The starting design is an antibody Fv set against an alpha/beta fold hydrolase from Bacteroidota, possibly just one domain of it. All structures and outcomes here are computed predictions, and none comes from an assay.

Target: MEYKEFNHIKCFVNGIRLHVRMAGDGQPVLLMHGWLGTSYSWRHVAPKLVAAGYRVICPDMRGNGDSDKPLHGYDGLSLVEDMRQMLPQLGVTGKVHAAGWIMGQYGWS

Starting design: VH: QVQLQESGPGLVKPSETLSLTCAVSGYSISDFVLWGWIRQPPGKGLEWIGSILHFGLTFYNPSLKSRVTISVDTSKNQFSLKLSSVTAADTAVYYCAGLQEAGGLFDNWGQGTLVTVSS VL: QSVLTQPPSVSAAPGQKVTISCSGSSSNIGDNDVSWYQQLPGTAPKKLIYDNSNRPSGIPDRFSGSKSGTSATLGITGLQTGDEADYYCGTLMDKLEIVFGGGTKLEIK

Structure prediction before any mutation:
């Protein structure tokens, strides 16, 4: 599967609309792009994880790509809350693995 | 600017476990997509050993996977390699490396550390 | 034998051009993007090319890359004595497996 074949999904979370690229079945993995990126930054890694049997979720973070670009809410807590509200709408319950530049800056718990 | 530094014993006896640590500075280990270990026997080419995401998900070279363990300690900003049951064929320069978001493959490498397997 | 095949060595005079080939299969080069590395004697590899043809910041445009089918090519023009090094192709494949070519020694005569 190539990245261009990933699903395009819209989620309304935390007062905004997020664009999400998603594919695969199995244990969910959340891939969050860095400061000036988009979900396209994962075009190399995400398909390889799908081939390894994971369900891969690549949002355009708040203010980026095809997601809404509000004037506020770029603090770490707001970004984490966006992800917390998004995951249940995608049918993700329980444990999820997460990676990306924002994880190091804001932490994931 | 990220800096990676390998550390560990330079000499390992046959049948023992080779153990290395990569210390990461300048960035949090969670800022990178993928961390990996690559080795290069003297006078030979690069061989990927394995990779890890910072939350612990690992991917190993199939030819080595029975002997390899890669782990991460985010609180110390370090990741590590253990290679069990070593022989002289495991003598190599060992590099740690990282892949930031885009770029397709490792873009930041440590300087490498020679590990010799000898009695 | 390496999964990706490179010539063991190439040579040329200063100011000339050289190409370095990397041959693989559909499962590696065919389906995946190629990166190229320069390894100067006694140093770690340095990325020259990613995504088949893109240069990281700081890499001069006399280094170029291309891919066709299951083969990739590194081109170096305006050869300088400081270009004497080993050159490796590499690719990230399904399940995040990574393969490198056997390496090519470039000699400047």

Residues are numbered sequentially along each chain. The Fv straddles the helical stretch from target S41 to A52. VH V33 rests on W42 and V45, while CDR-H2 reaches the target's V29, L49, Y54 and H97 to A99. VL meets the helix at the polar R43, H44 and K48 and follows it to A52.

## Round 1

The first swaps are VH V33E/H54Y. V33 lies against target W42 and V45, and H54 touches A99 and hydrogen-bonds to the A98 backbone. Predicted affinity rises, and this becomes the working design.

The pose shifts, and VL D51 loses a hydrogen bond to target H44. VH E33 keeps valine's contacts, adds S41 and hydrogen-bonds to H44 and the V45 backbone, while VH Y54 settles against target W42 and W101. Added polar bonds and aromatic packing may both help.

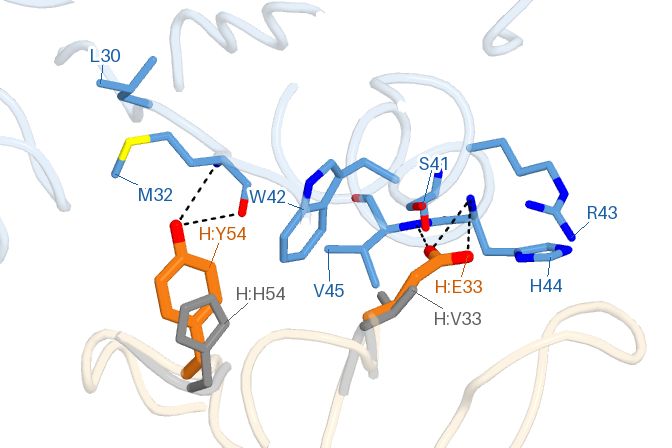
VH V33E/H54Y near target W42, H44 and V45, with the old binder laid onto the new pose, old side chains gray, new ones orange and target residues blue. Dashes in these pictures mark polar contacts in a single prediction; the text goes by what most predictions agree on, which may be fewer bonds.

## Round 2

VH L34G comes with VL N32T. L34 has no steady target contact, whereas N32 hydrogen-bonds to target K48. The pair is inferior by the score.

No reliable pose emerges. Threonine may fall short of the lysine, or glycine may loosen the base of CDR-H1.

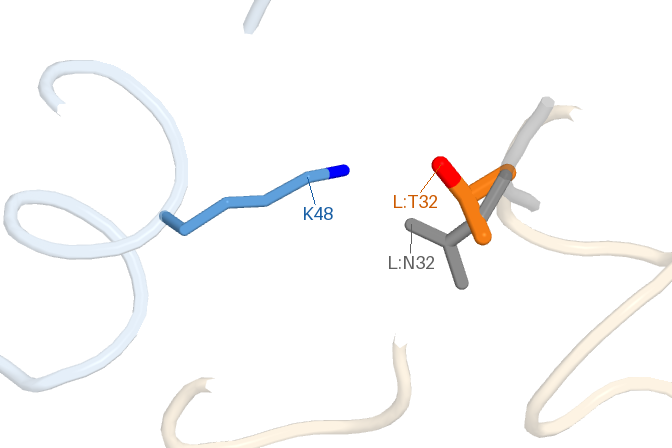
VL N32T beside target K48, overlaid on the earlier pose.

## Round 3

VH L53P replaces a leucine resting on target L49. The swap is predicted to be severely damaging.

The model cannot place the variant with confidence. Proline probably shortens a hydrophobic contact and constrains the CDR-H2 backbone.

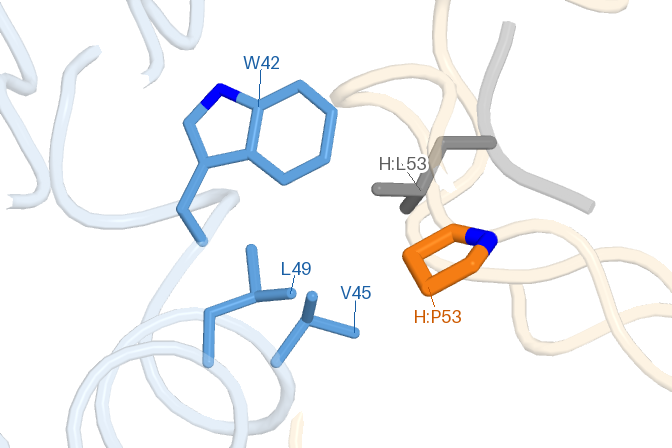
VH L53P near target W42, V45 and L49, overlaid on the earlier pose.

## Round 4

In VH L53Y/F55Y, the old leucine touches target L49, and the phenylalanine covers V29, L31, H97 and A98. Predicted affinity falls steeply.

The pose is uncertain. Tyrosine could be too bulky at 53, or its hydroxyl could suit the largely nonpolar patch at 55 poorly.

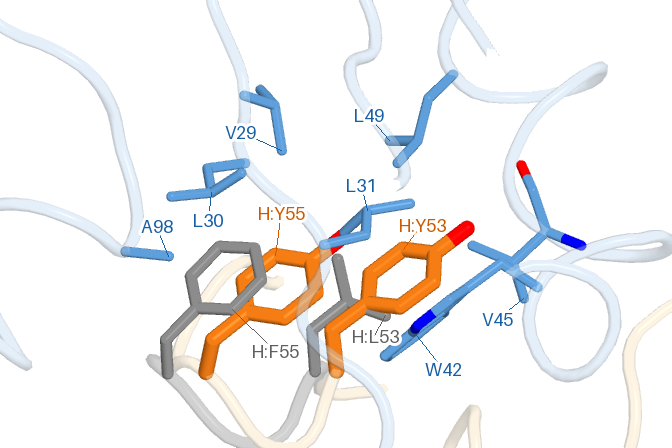
VH L53Y/F55Y near target V29, L31 and L49, overlaid on the earlier pose.

## Round 5

VL D94A trims an aspartate that leans on target A51. The swap is predicted to be neutral, and the working design keeps D94.

Alanine only grazes target K48 and A51, suggesting that the aspartate's contact is worth little.

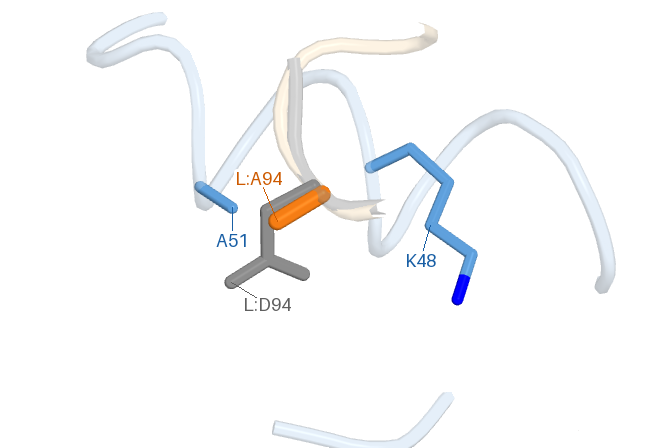
VL D94A beside target K48 and A51.

## Round 6

VH Y54L is paired with VL L96P. The tyrosine sits against target W42 and W101, and the leucine against V45, K48 and L49. This variant is far less likely to bind, by the model.

It has no dependable pose. Both swaps shrink side chains that cover hydrophobic surface, so either could be responsible.

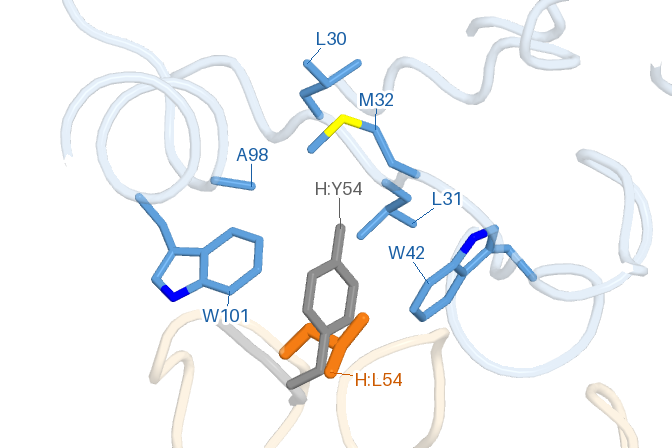
VH Y54L near target W42 and W101, overlaid on the earlier pose.

## Round 7

VH E101D/G104S comes with VL D33E. E101 hydrogen-bonds through its backbone to target R43, G104 brushes H44, and D33 by now has no steady contact. The set is predicted to be advantageous and is carried forward.

VH D101 touches target S41 and forms a salt bridge with R43. VL E33 bridges to K48 and joins VH S104 against H44. VH Y54 trades target W101 for A99, VH E33 leaves S41, and VL N32 loses its bond to K48. Pairing acids with basic residues plausibly outweighs the losses, though no swap is isolated.

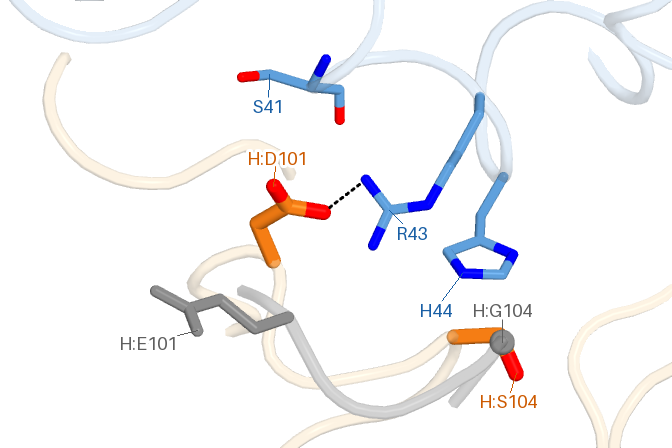
VH E101D/G104S beside target S41, R43 and H44.

## Round 8

VH D101Y replaces the aspartate that touches target S41 and pairs with R43. The result is inferior by the score.

Tyrosine finds no steady contact, so the lost salt bridge is the likely cost.

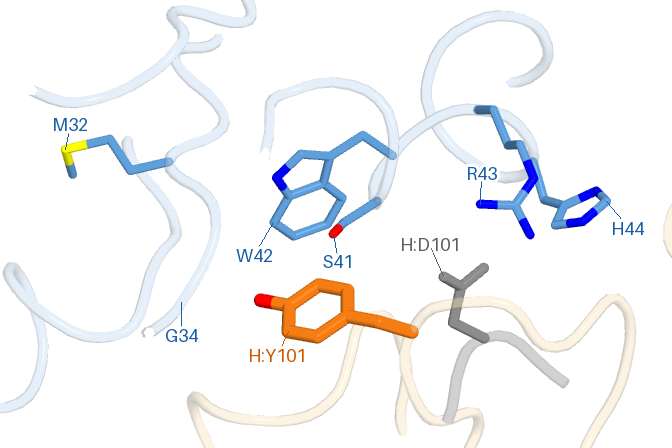
VH D101Y near target S41, W42 and R43.

## Round 9

Next is VH F59D with VL E33H. F59 lies on target L49, and E33 touches H44 and pairs with K48. The combination is predicted to be strongly deleterious.

No pose is convincing. A charge beside the target's leucine and the removal of the lysine's acidic partner are both plausible causes.

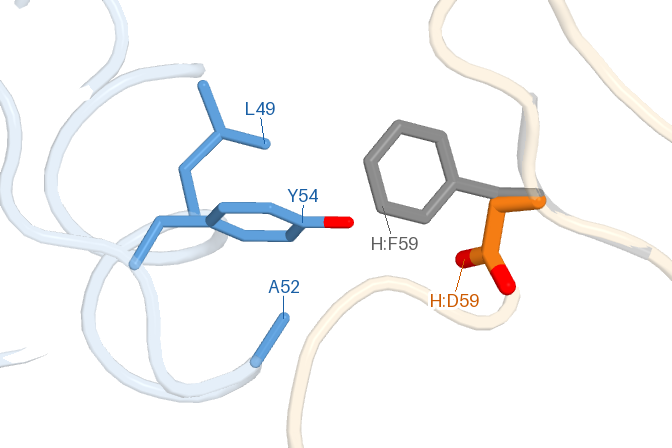
VH F59D near target L49, A52 and Y54, overlaid on the earlier pose.

## Round 10

VH S104R and VL L92R alter residues resting on target H44 and K48, respectively. Predicted affinity drops sharply.

The model settles on no clear pose. Arginines here may crowd the helix and be repelled by target R43 and K48.

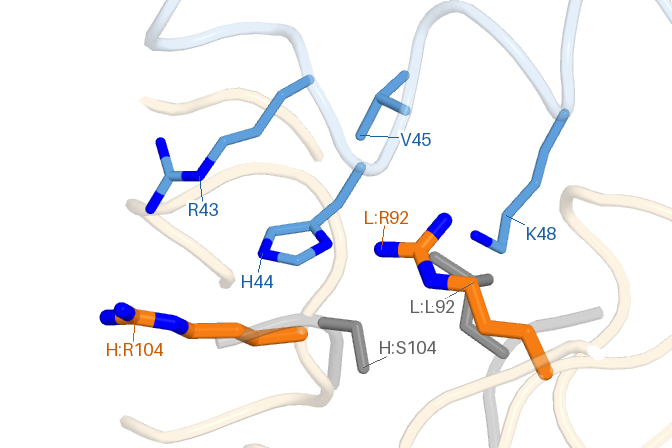
VH S104R and VL L92R near target R43, H44 and K48, overlaid on the earlier pose.

## Round 11

VL D51H/D94R exchanges two aspartates, the first skimming target H44 and the second touching A51. The variant is far inferior by the score.

Its placement is unreliable. Removing two acids and adding a base may weaken attraction to this basic helix.

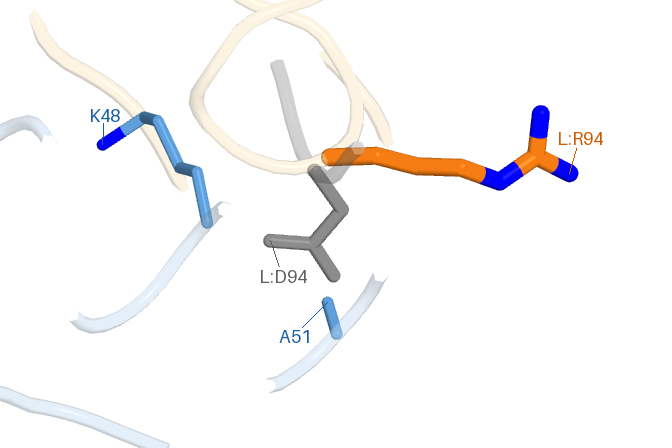
VL D94R near target K48 and A51, overlaid on the earlier pose.

## Round 12

VH D101I joins VL D94F. D101 contacts target S41 and R43, and D94 contacts A51. The pair is predicted to be damaging.

Isoleucine keeps S41 but has no salt bridge, while phenylalanine spreads over target P47, K48 and A51. VH Y54 loses a hydrogen bond to the M32 backbone, and VL L96 leaves V45. The extra packing apparently fails to repay these losses.

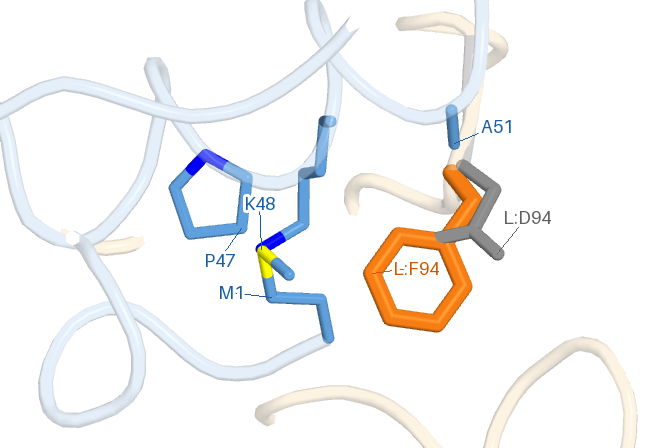
VL D94F beside target P47, K48 and A51.

## Round 13

VL M93E changes a methionine in only glancing contact with target K48. By the model, the variant is less likely to bind.

Glutamate stays just as peripheral and forms no salt bridge. VH Y54 loses target A99 and VL E33 loses its packing on H44, hinting at an indirect effect through loop shape.

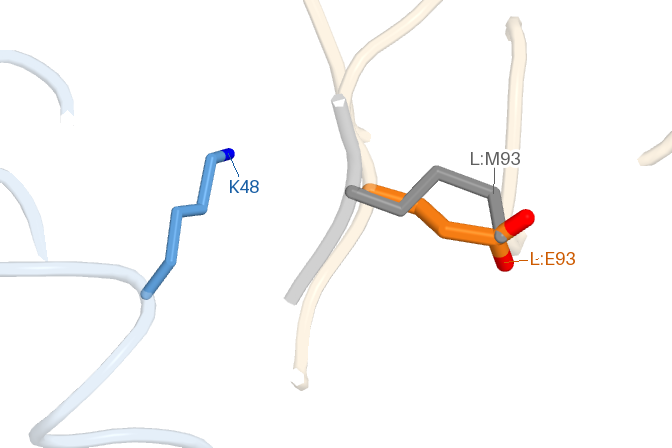
VL M93E beside target K48.

## Round 14

The swaps are VH A102E/G103S. A102 has no steady contact, and G103 lightly touches target H44. They are predicted to be beneficial and enter the working design.

E102 hydrogen-bonds through its backbone to target H44, S103 remains marginal, and VH E33 regains S41. A better-seated CDR-H3, or extra negative charge near R43, could explain the gain.

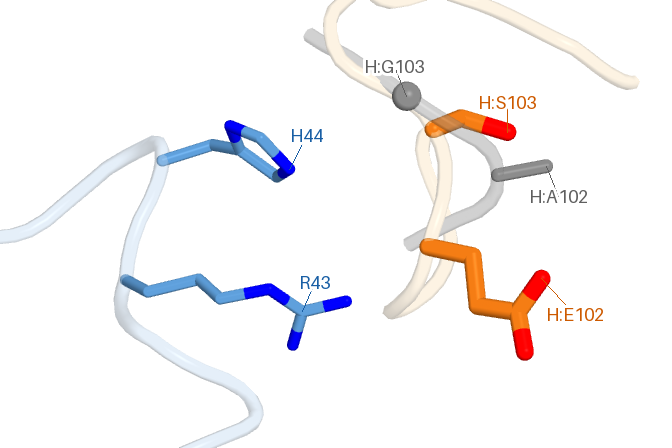
VH A102E/G103S beside target R43 and H44.

## Round 15

VL D94A returns on the current working design, where the aspartate still touches target A51. Predicted affinity rises, and the swap is kept.

Alanine again only grazes K48 and A51. VL E33 gains a hydrogen bond to target H44, while VH D101 leaves S41. The small side chain may let neighboring loops settle, but given round 5, the benefit seems to depend on context.

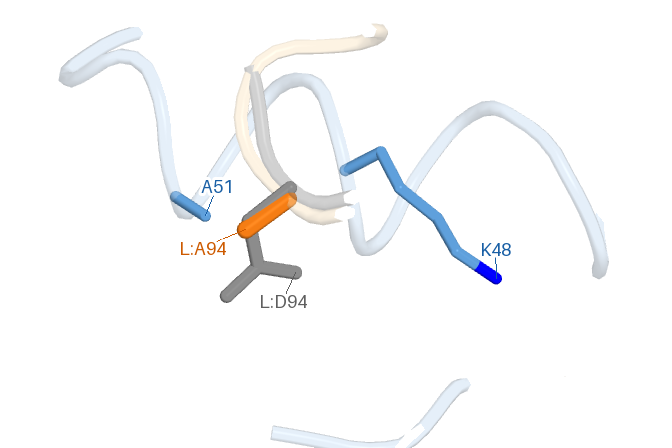
VL D94A next to target K48 and A51.

## Round 16

VH F55P comes with VL E33R/L96K. F55 covers target V29, L31 and H97 to A99, E33 engages H44 and K48, and L96 lies on V45, K48 and L49. The set is predicted to be highly deleterious.

There is no trustworthy pose. Losing the aromatic ring, reversing the charge opposite K48 and putting lysine on hydrophobic surface could each contribute.

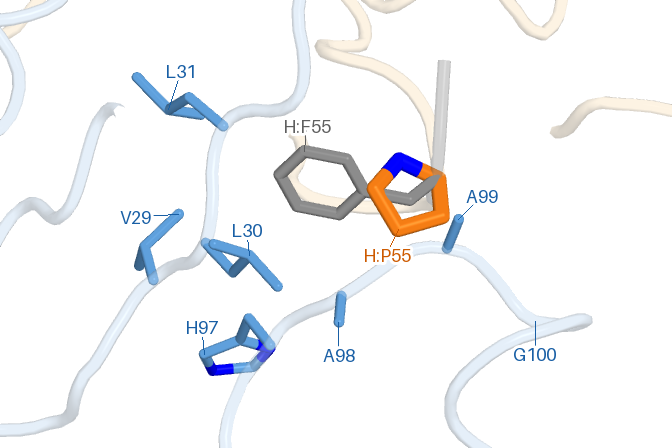
VH F55P near target V29, L31 and H97 to A99, overlaid on the earlier pose.

## Round 17

VL M93E is tried on the updated design, with methionine still skimming target K48. Predicted affinity falls a long way.

Glutamate again hardly reaches the lysine. VH D101 gains contacts with target S41 and R43, but VH Y54 loses A99 and VL E33 loses its hydrogen bond to H44. These shifts do not readily explain so large a drop.

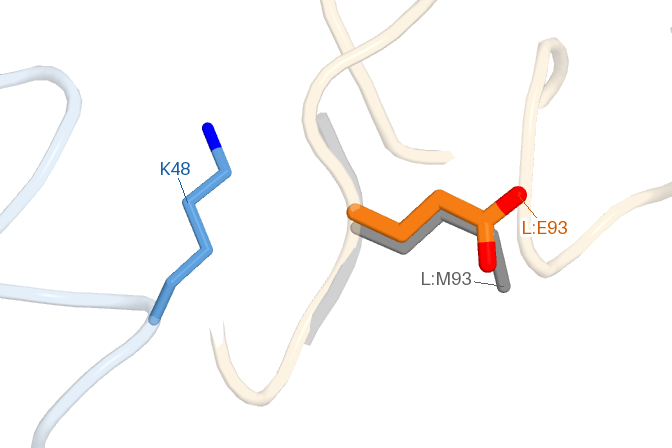
VL M93E next to target K48.

## Round 18

VH Q100R accompanies VL M93E. Q100 has no steady contact, and M93 brushes target K48. The pair is much inferior by the score.

Arginine finds no partner, and glutamate stays marginal. VH F59 loses target Y54, and VL E33 loses its hydrogen bond to H44. Since M93E alone is predicted to be very damaging, the arginine's effect is unclear.

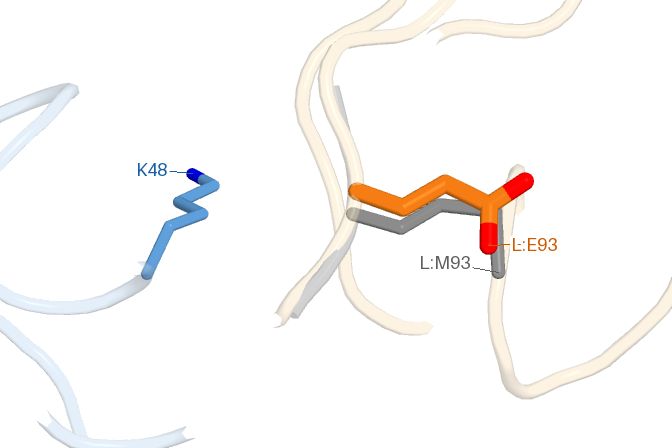
VL M93E near target K48.

## What the predictions favor

The best design is that of round 15, carrying VH V33E/H54Y/E101D/A102E/G103S/G104S and VL D33E/D94A. It is far superior to the start by the score, with a moderately confident predicted interface.

Final design: VH: QVQLQESGPGLVKPSETLSLTCAVSGYSISDFELWGWIRQPPGKGLEWIGSILYFGLTFYNPSLKSRVTISVDTSKNQFSLKLSSVTAADTAVYYCAGLQDESSLFDNWGQGTLVTVSS VL: QSVLTQPPSVSAAPGQKVTISCSGSSSNIGDNEVSWYQQLPGTAPKKLIYDNSNRPSGIPDRFSGSKSGTSATLGITGLQTGDEADYYCGTLMAKLEIVFGGGTKLEIK

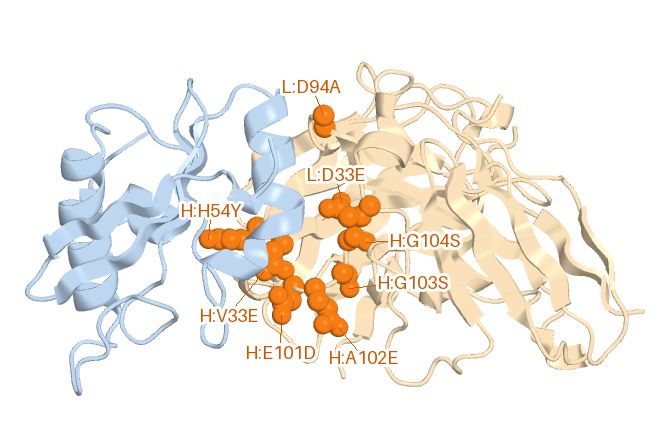
The whole final complex, with the target pale blue, the binder pale orange and side chains that differ from the start as orange spheres.

The predictions favor hydrophobic cover for the target's nonpolar surface. VH F55 spans V29, L31 and H97 to A99, while VH L53, VH F59 and VL L96 gather around L49. VH L57 and F59 meet target Y54. The ring of VH Y54 lies on W42 and A99, with VH E33 alongside at S41 and W42.

On the polar face they favor acids that reach their partners: VH D101 for target R43, and VL E33 for H44 and K48. Serine fits against H44 at VH 104, and backbone hydrogen bonds join VH E102 to H44 and VL K95 to K48. Alanine suffices at VL 94.

The clearest swaps to avoid, each tested alone, are proline at VH 53, tyrosine at VH 101 and glutamate at VL 93, the last showing that an acid near K48 is not enough. Combined swaps also argue against new positive charges facing the helix, and against proline or charged side chains in place of the hydrophobic contacts of CDR-H2 and VL L96.